The target is flavin reductase from Pseudomonadota: MATSPLLAAERFESIPASRARQFLEPGPVVLLTTRHAGNDNVMTVGWHQVLERTPSMISCIVSRGCRSFDMLCASGQCVLNVPTGDMLDAVVRVGNSSGEEIDKFAAFGLERAEAQDVDAPVLPQCHAQLECRLRDDRAIERYNLFILEVTHISARPAPKQPEYLHYVGDGVFMLSGKRVSRRRLFRPEMLGF

The starting nanobody, numbered sequentially like the target, was: EVQLVESGGGLVQPGGSLRLSCAASGFIISQVLFIGWVRRAPGKGEELVARLFIRLGATSYADSVKGRFTISADISKNTAYLQMNSLRVEDTAVYYCARVYRVYGRDGKGYVYWGQGTLVTVSS

This is the structural model for those sequences.
């Protein structure tokens, strides 16, 4: 089985899928990529939640007015790409182009590469890529809520404290702050994620 | 009130073909995400044989029927179909049309709306 271009170029490390919380639990805005019938799309997603570590389950909201909604329903596959602060303008422009018939990758300077596990593009400019499969679609009709399994994670080894983007409304973003450790206060079995 | 009414079943010889119909009422079929066909053979559990994502026409099939069965929909008639070709004795079952959801850890089962079903008998 071929290794993805990201791992083959050694710009990224493979991270256990059970560690999805390290990227998503802080609540960053992510870029969701999909592919269907030979076409790729990207959208900004702010509403997601970690559900379970093993199997690695998450949820996200994808509006049914977005092209990615139909593509994800049809393909059952996507990637959650975790951008950093240097991508803020691109993230905003992607989120404000919903419903437009444009090539968002070319328009907003987004590079694509092939994923390891899924038939959807990864964005090498992002710090991390969480490859996902749709596992439960009961809540899509009522809540636009997709329940996904994370099957593969690739992430840059540096910077050790990436600046994630957190939307606070009204066009305003907060960048992630300093990380502080209190490992010495944890029971050993509560560590490791 | 949501209703699904199946028709088109009958007796057919092995190798033959049938087309099942599923007329929807109480909702517009194009506003539903997924519709499918479930079959129940005597003494056996349920099997989801085909599923359609209506908005883009994407389909999936059980391995037991791949290449032989085709699910489709006609939005203007508010009706879904199952074309069954190269029928085998093992395809004998009551066939139900349903609104179908994927449920993690379960073999395609979720909420389904069933009528009385339509019987397909494949025998010499």

All structures and binding outcomes here are computed predictions, and none was measured in an experiment.

The first design carried Y101R in CDR3, replacing a tyrosine that rested against the target's R138. It ranked far worse than the start, and the nanobody could no longer be placed reliably on the target. Losing the ring was a likely cause, perhaps compounded by a positive charge next to R138.

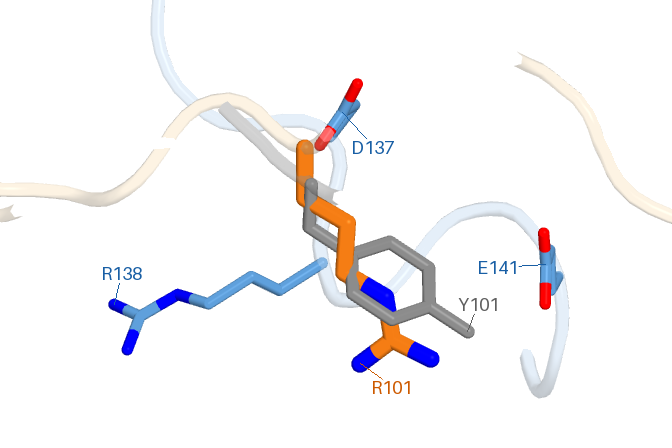
Y101R, with the old side chain in gray, the new one in orange, and target residues D137, R138 and E141 in blue. Dashes in these pictures mark polar contacts in a single prediction; the text goes by what most predictions agree on, which may be fewer bonds.

V103Y changed another CDR3 residue that leaned on target R138. Predicted binding was weaker. The tyrosine kept that contact and reached target D136, but binder Y104 came off target R135 and binder R55 lost a hydrogen bond to the backbone of target R64. The larger side chain may have nudged the nanobody out of position.

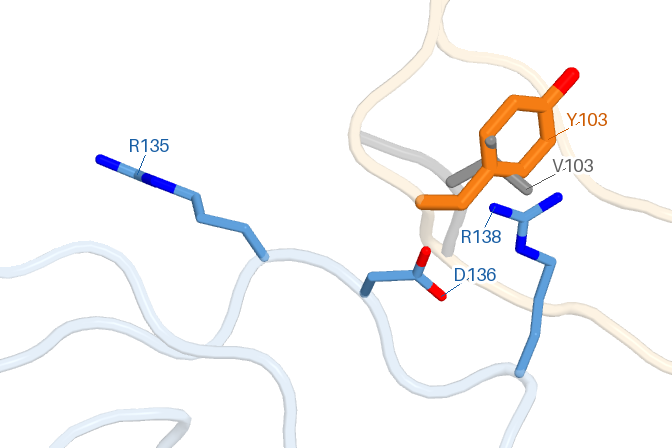
V103Y beside target R135, D136 and R138.

L33I+F34D+R102G altered two loops. In CDR1, L33 lay against target F69, I140 and E141, and F34 against D137. In CDR3, R102 touched target R135 and hydrogen-bonded to L134 and D137. Predicted affinity decreased sharply, leaving no dependable binding mode. An acid near target D137 and a flexible glycine were both plausible liabilities, but the three effects could not be separated.

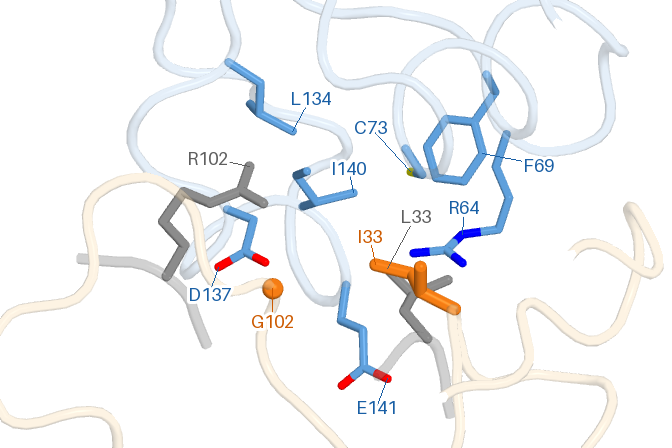
L33I and R102G among target residues including F69, L134, D137, I140 and E141.

Y104D replaced the CDR3 tyrosine that covered target P55, M57 and R135. This design ranked worse. The aspartate formed a salt bridge and a backbone hydrogen bond with R135 but left P55 and M57 bare, and binder F34 and R51 both lost their contacts with target D137. The new charge pair apparently did not repay those losses.

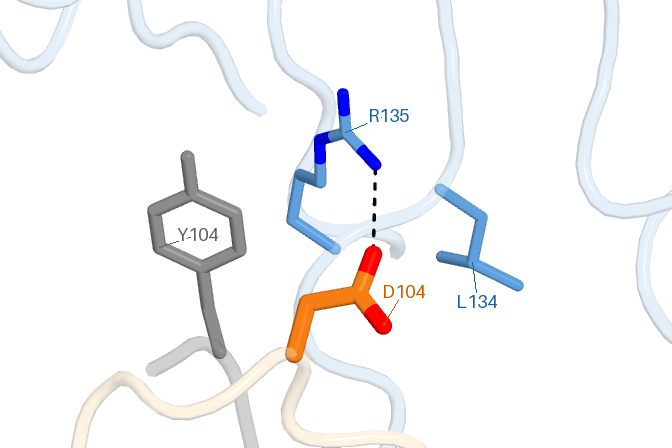
Y104D near target L134 and R135, with the old binder overlaid on the new pose.

Y101E put an acid in place of the ring beside target R138. It was predicted to impair binding severely, and no convincing complex emerged. Glutamate can pair with arginine, so the result suggested that the tyrosine's broad, flat surface mattered more than charge.

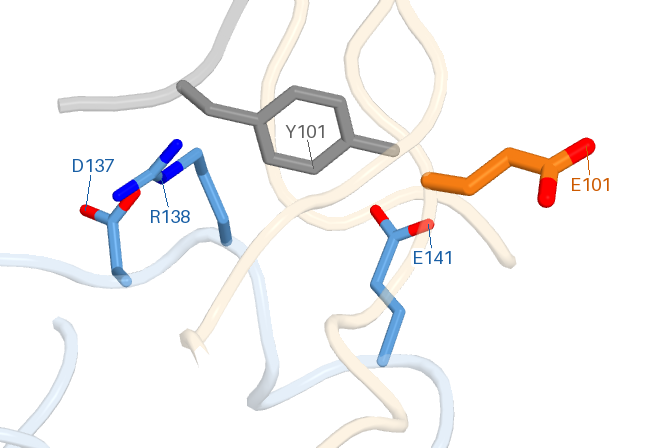
Y101E overlaid on the earlier design's pose, with target D137, R138 and E141.

In CDR2, A58G removed a methyl group that touched target A74. Predicted binding was much weaker, and the nanobody's placement became uncertain. So small a contact hardly explains the size of the effect, though glycine may also have loosened the CDR2 backbone.

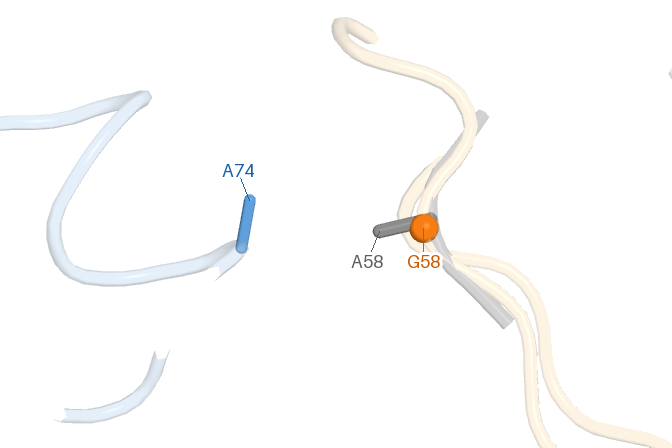
A58G opposite target A74.

G110E added a side chain at a CDR3 position with no consistent target contact. It was predicted to improve binding and became the working design. The glutamate had no steady partner in this model either, and binder R55 lost its hydrogen bond to target R64, so the contacts did not explain the gain. Attraction toward target R138 or a stiffer loop could have contributed.

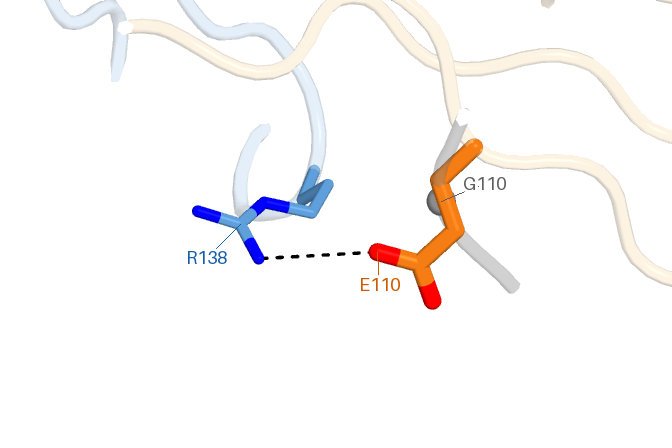
G110E with target R138.

Y101G stripped away a side chain that, in the working design, lay against target R138 and E141 and hydrogen-bonded to E141. The design ranked far worse. Glycine only grazed target D137 and R138, which again pointed to a need for the ring.

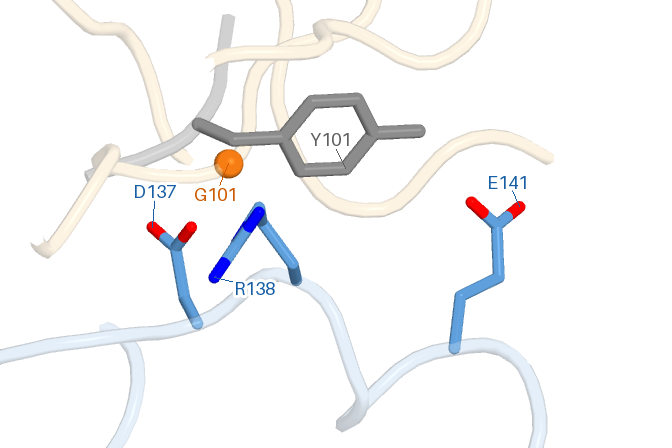
Y101G beside target D137, R138 and E141.

R51K+Y101D+Y104F changed that tyrosine along with R51, which formed a salt bridge with target D137, and Y104, which contacted target P55, M57, R135 and D136. The combination was predicted to be highly damaging and gave no trustworthy pose. Given the other results at position 101, Y101D could have been enough, so the two conservative mutations could not be judged.

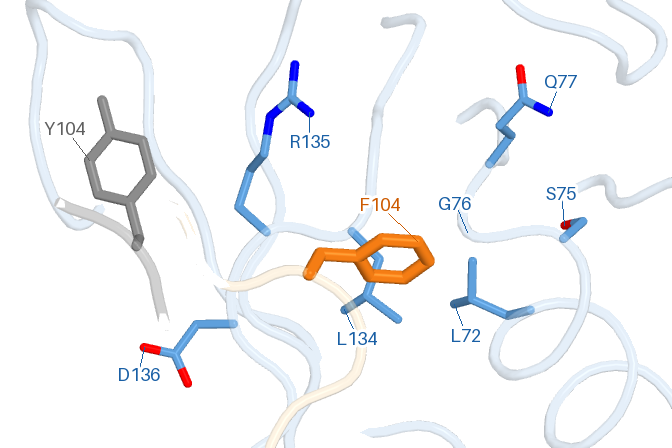
Y104F overlaid on the earlier design's pose, near target residues including L134, R135 and D136.

Y104R put a positive charge where the ring had met target P55, M57 and R135. Predicted affinity decreased. The arginine formed a salt bridge with target E52 and kept both the M57 contact and the backbone hydrogen bond to D136, but it gave up P55 and R135. With either charge at this position, a salt bridge seemed a poor exchange for aromatic packing.

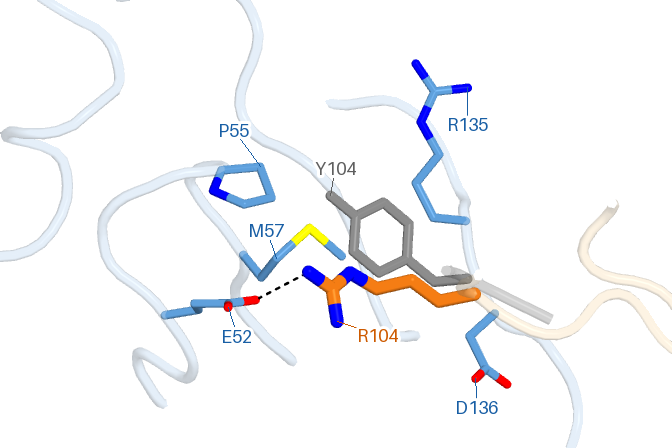
Y104R among target E52, P55, M57, R135 and D136.

F34I replaced the CDR1 ring that sat against target C73 and D137. It ranked far worse than the working design, with no well-defined complex. Hydrophobicity alone was apparently insufficient, perhaps because a shorter, branched side chain could not fill the ring's space.

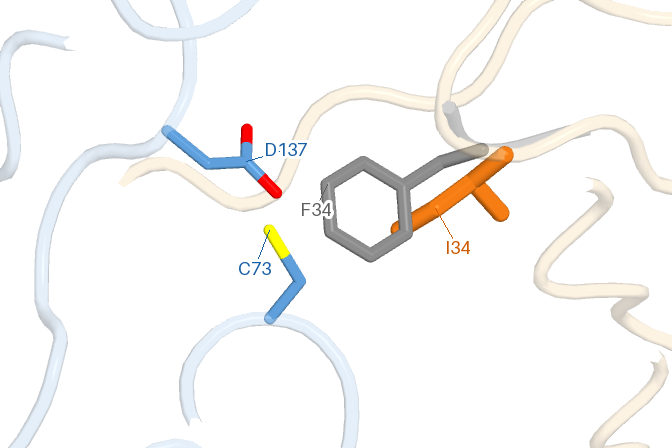
F34I next to target C73 and D137.

L33Q+F34R+R102N revisited the leucine on target F69, I140 and E141, the phenylalanine on C73 and D137, and the arginine that touched R135 and now formed a salt bridge with D137. Predicted binding was far weaker, and no reliable placement was found. Making the CDR1 patch polar and shortening the arginine could each have hurt, but no mutation was isolated.

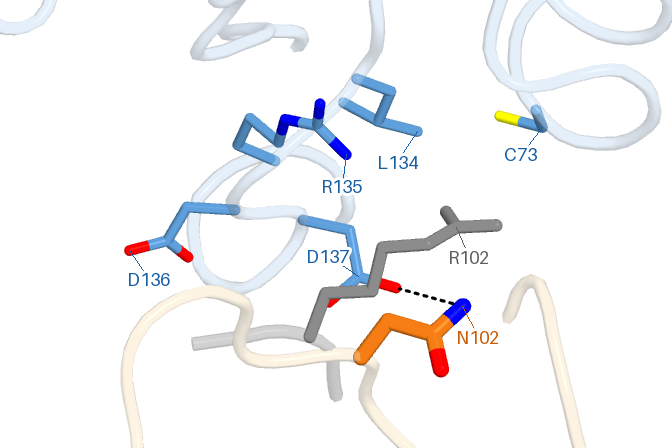
R102N with target C73 and L134 through D137.

Y101S kept a hydroxyl while removing the ring that met target R138 and E141. Predicted affinity fell steeply, and the binding mode was unresolved. Serine was probably too short to supply either the tyrosine's packing or its hydrogen bond.

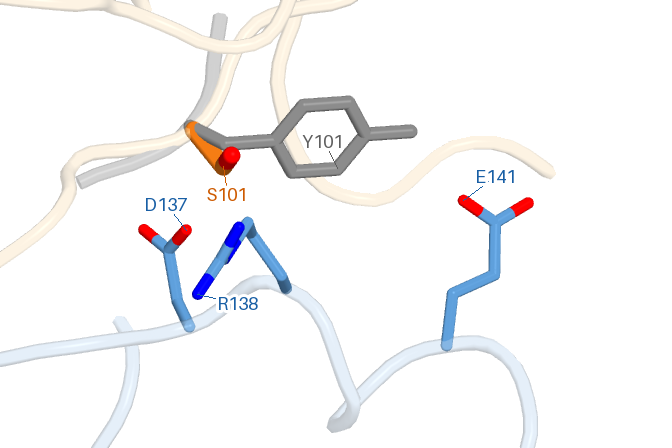
Y101S near target D137, R138 and E141.

K109Y changed a CDR3 lysine that had no lasting contact with the target. It was predicted to be advantageous and joined G110E in the working design. The tyrosine also stayed off the target, but binder L56 gained contact with target A74, and binder Y104 settled against target D136. The benefit may have been indirect, through the shape of the loop.

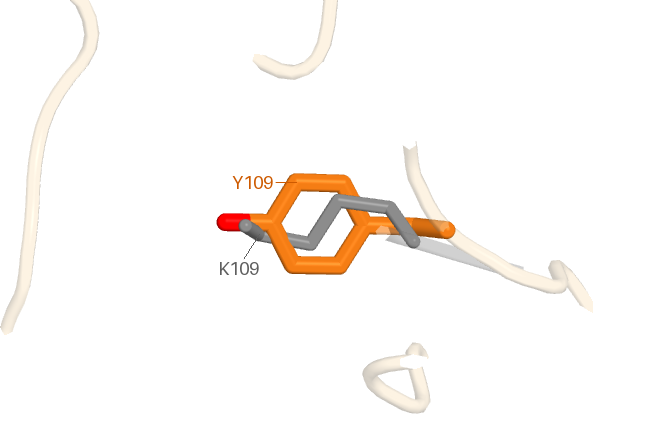
K109Y, with no target residue close enough to draw.

I28L+I29L+V32I exchanged aliphatic residues in CDR1, where I28 and I29 had no regular target partner and V32 only brushed target E141. The design ranked better, and all three mutations entered the working design. I32 still only brushed E141 and neither leucine engaged the target, so the contacts offered no explanation. Better packing within the nanobody was possible, though no single mutation could be credited.

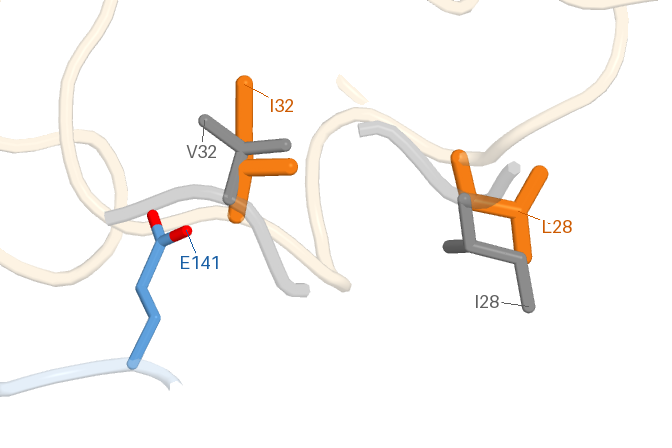
V32I and I28L with target E141.

F34Y added a hydroxyl to the ring lying against target C73 and D137. It was predicted to be tolerated, ranking about the same, and the working design kept F34. The tyrosine preserved both contacts and added a hydrogen bond to the C73 backbone. Taken with F34I, this suggested that the ring did the useful work.

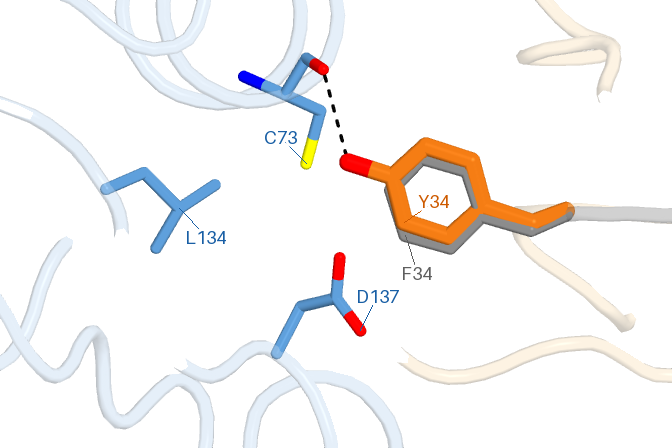
F34Y beside target C73, L134 and D137.

L33I+F34Y+R51Y combined that mutation with changes to the leucine on target F69, I140 and E141 and the arginine paired with target D137. It was predicted to impair binding greatly, and no credible pose remained. Since F34Y was tolerated alone, the likelier causes were the altered branching at position 33, the lost charge at position 51, or crowding among the new side chains.

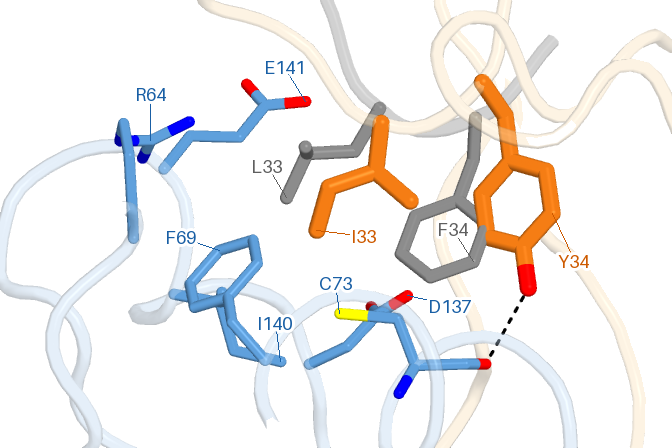
L33I and F34Y among target residues including F69, C73, D137, I140 and E141.

V103N put an amide in place of the valine resting on target R138. Predicted binding was essentially unchanged, and the working design kept V103. The asparagine maintained the contact and added a hydrogen bond to R138, which may only have offset the cost of shedding water. Unlike tyrosine, it was close to valine in size.

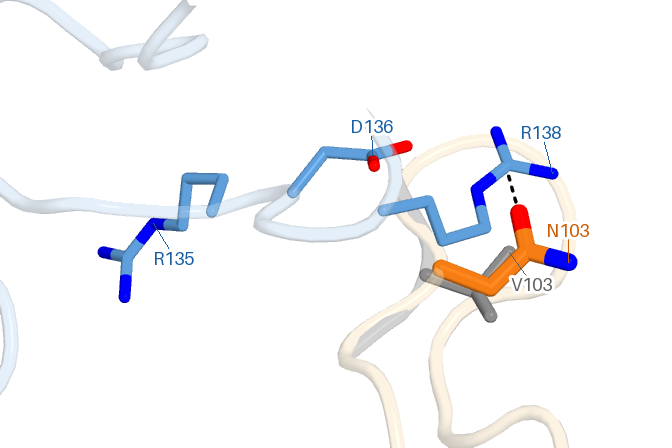
V103N near target R135, D136 and R138.

The best design overall was I28L+I29L+V32I+K109Y+G110E, which ranked far better than the start: EVQLVESGGGLVQPGGSLRLSCAASGFLLSQILFIGWVRRAPGKGEELVARLFIRLGATSYADSVKGRFTISADISKNTAYLQMNSLRVEDTAVYYCARVYRVYGRDGYEYVYWGQGTLVTVSS

Its interface was confidently predicted, and in this model binder E110 formed a salt bridge with target R138, consistent with an electrostatic benefit from G110E.

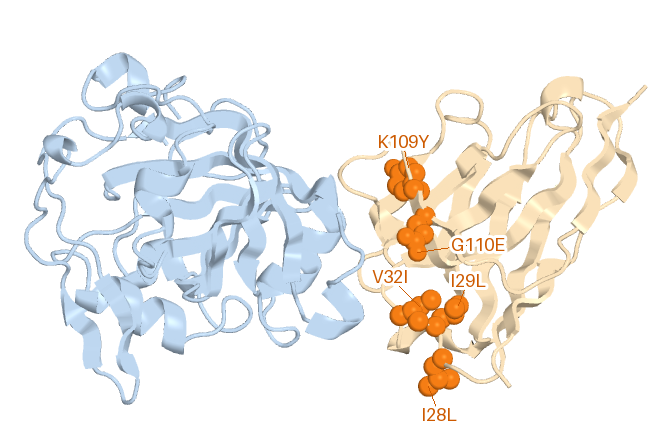
The whole final complex, with the target in pale blue, the binder in pale orange, and side chains that differ from the start as orange spheres.

Overall, the predictions favored a binder that gripped the target's L134 to E141 stretch and the helix from F69 to A74. The clearest preferences were for aromatic side chains: tyrosine at binder position 101 against target R138 and E141, phenylalanine or tyrosine at 34 against C73 and D137, and tyrosine at 104 over P55 and M57. Position 103 suited a compact residue such as valine or asparagine, and position 58 favored alanine over glycine against target A74.

The best model also kept binder L33 on target F69 and I140, binder F53 and L56 along the helix, and binder R102 hydrogen-bonded to target L134 and D137. Binder R51, R55 and R99 paired with target D137, D70 and E141, respectively. None of these binder residues was mutated alone, so their individual importance was less certain.

The predictions favored preserving this core and adjusting its surroundings, with glutamate at 110, tyrosine at 109, and L28, L29 and I32 as a set. They disfavored trading interface rings for charged or small residues, adding bulk at 103, and placing glycine at contact positions, even when a replacement offered a new salt bridge.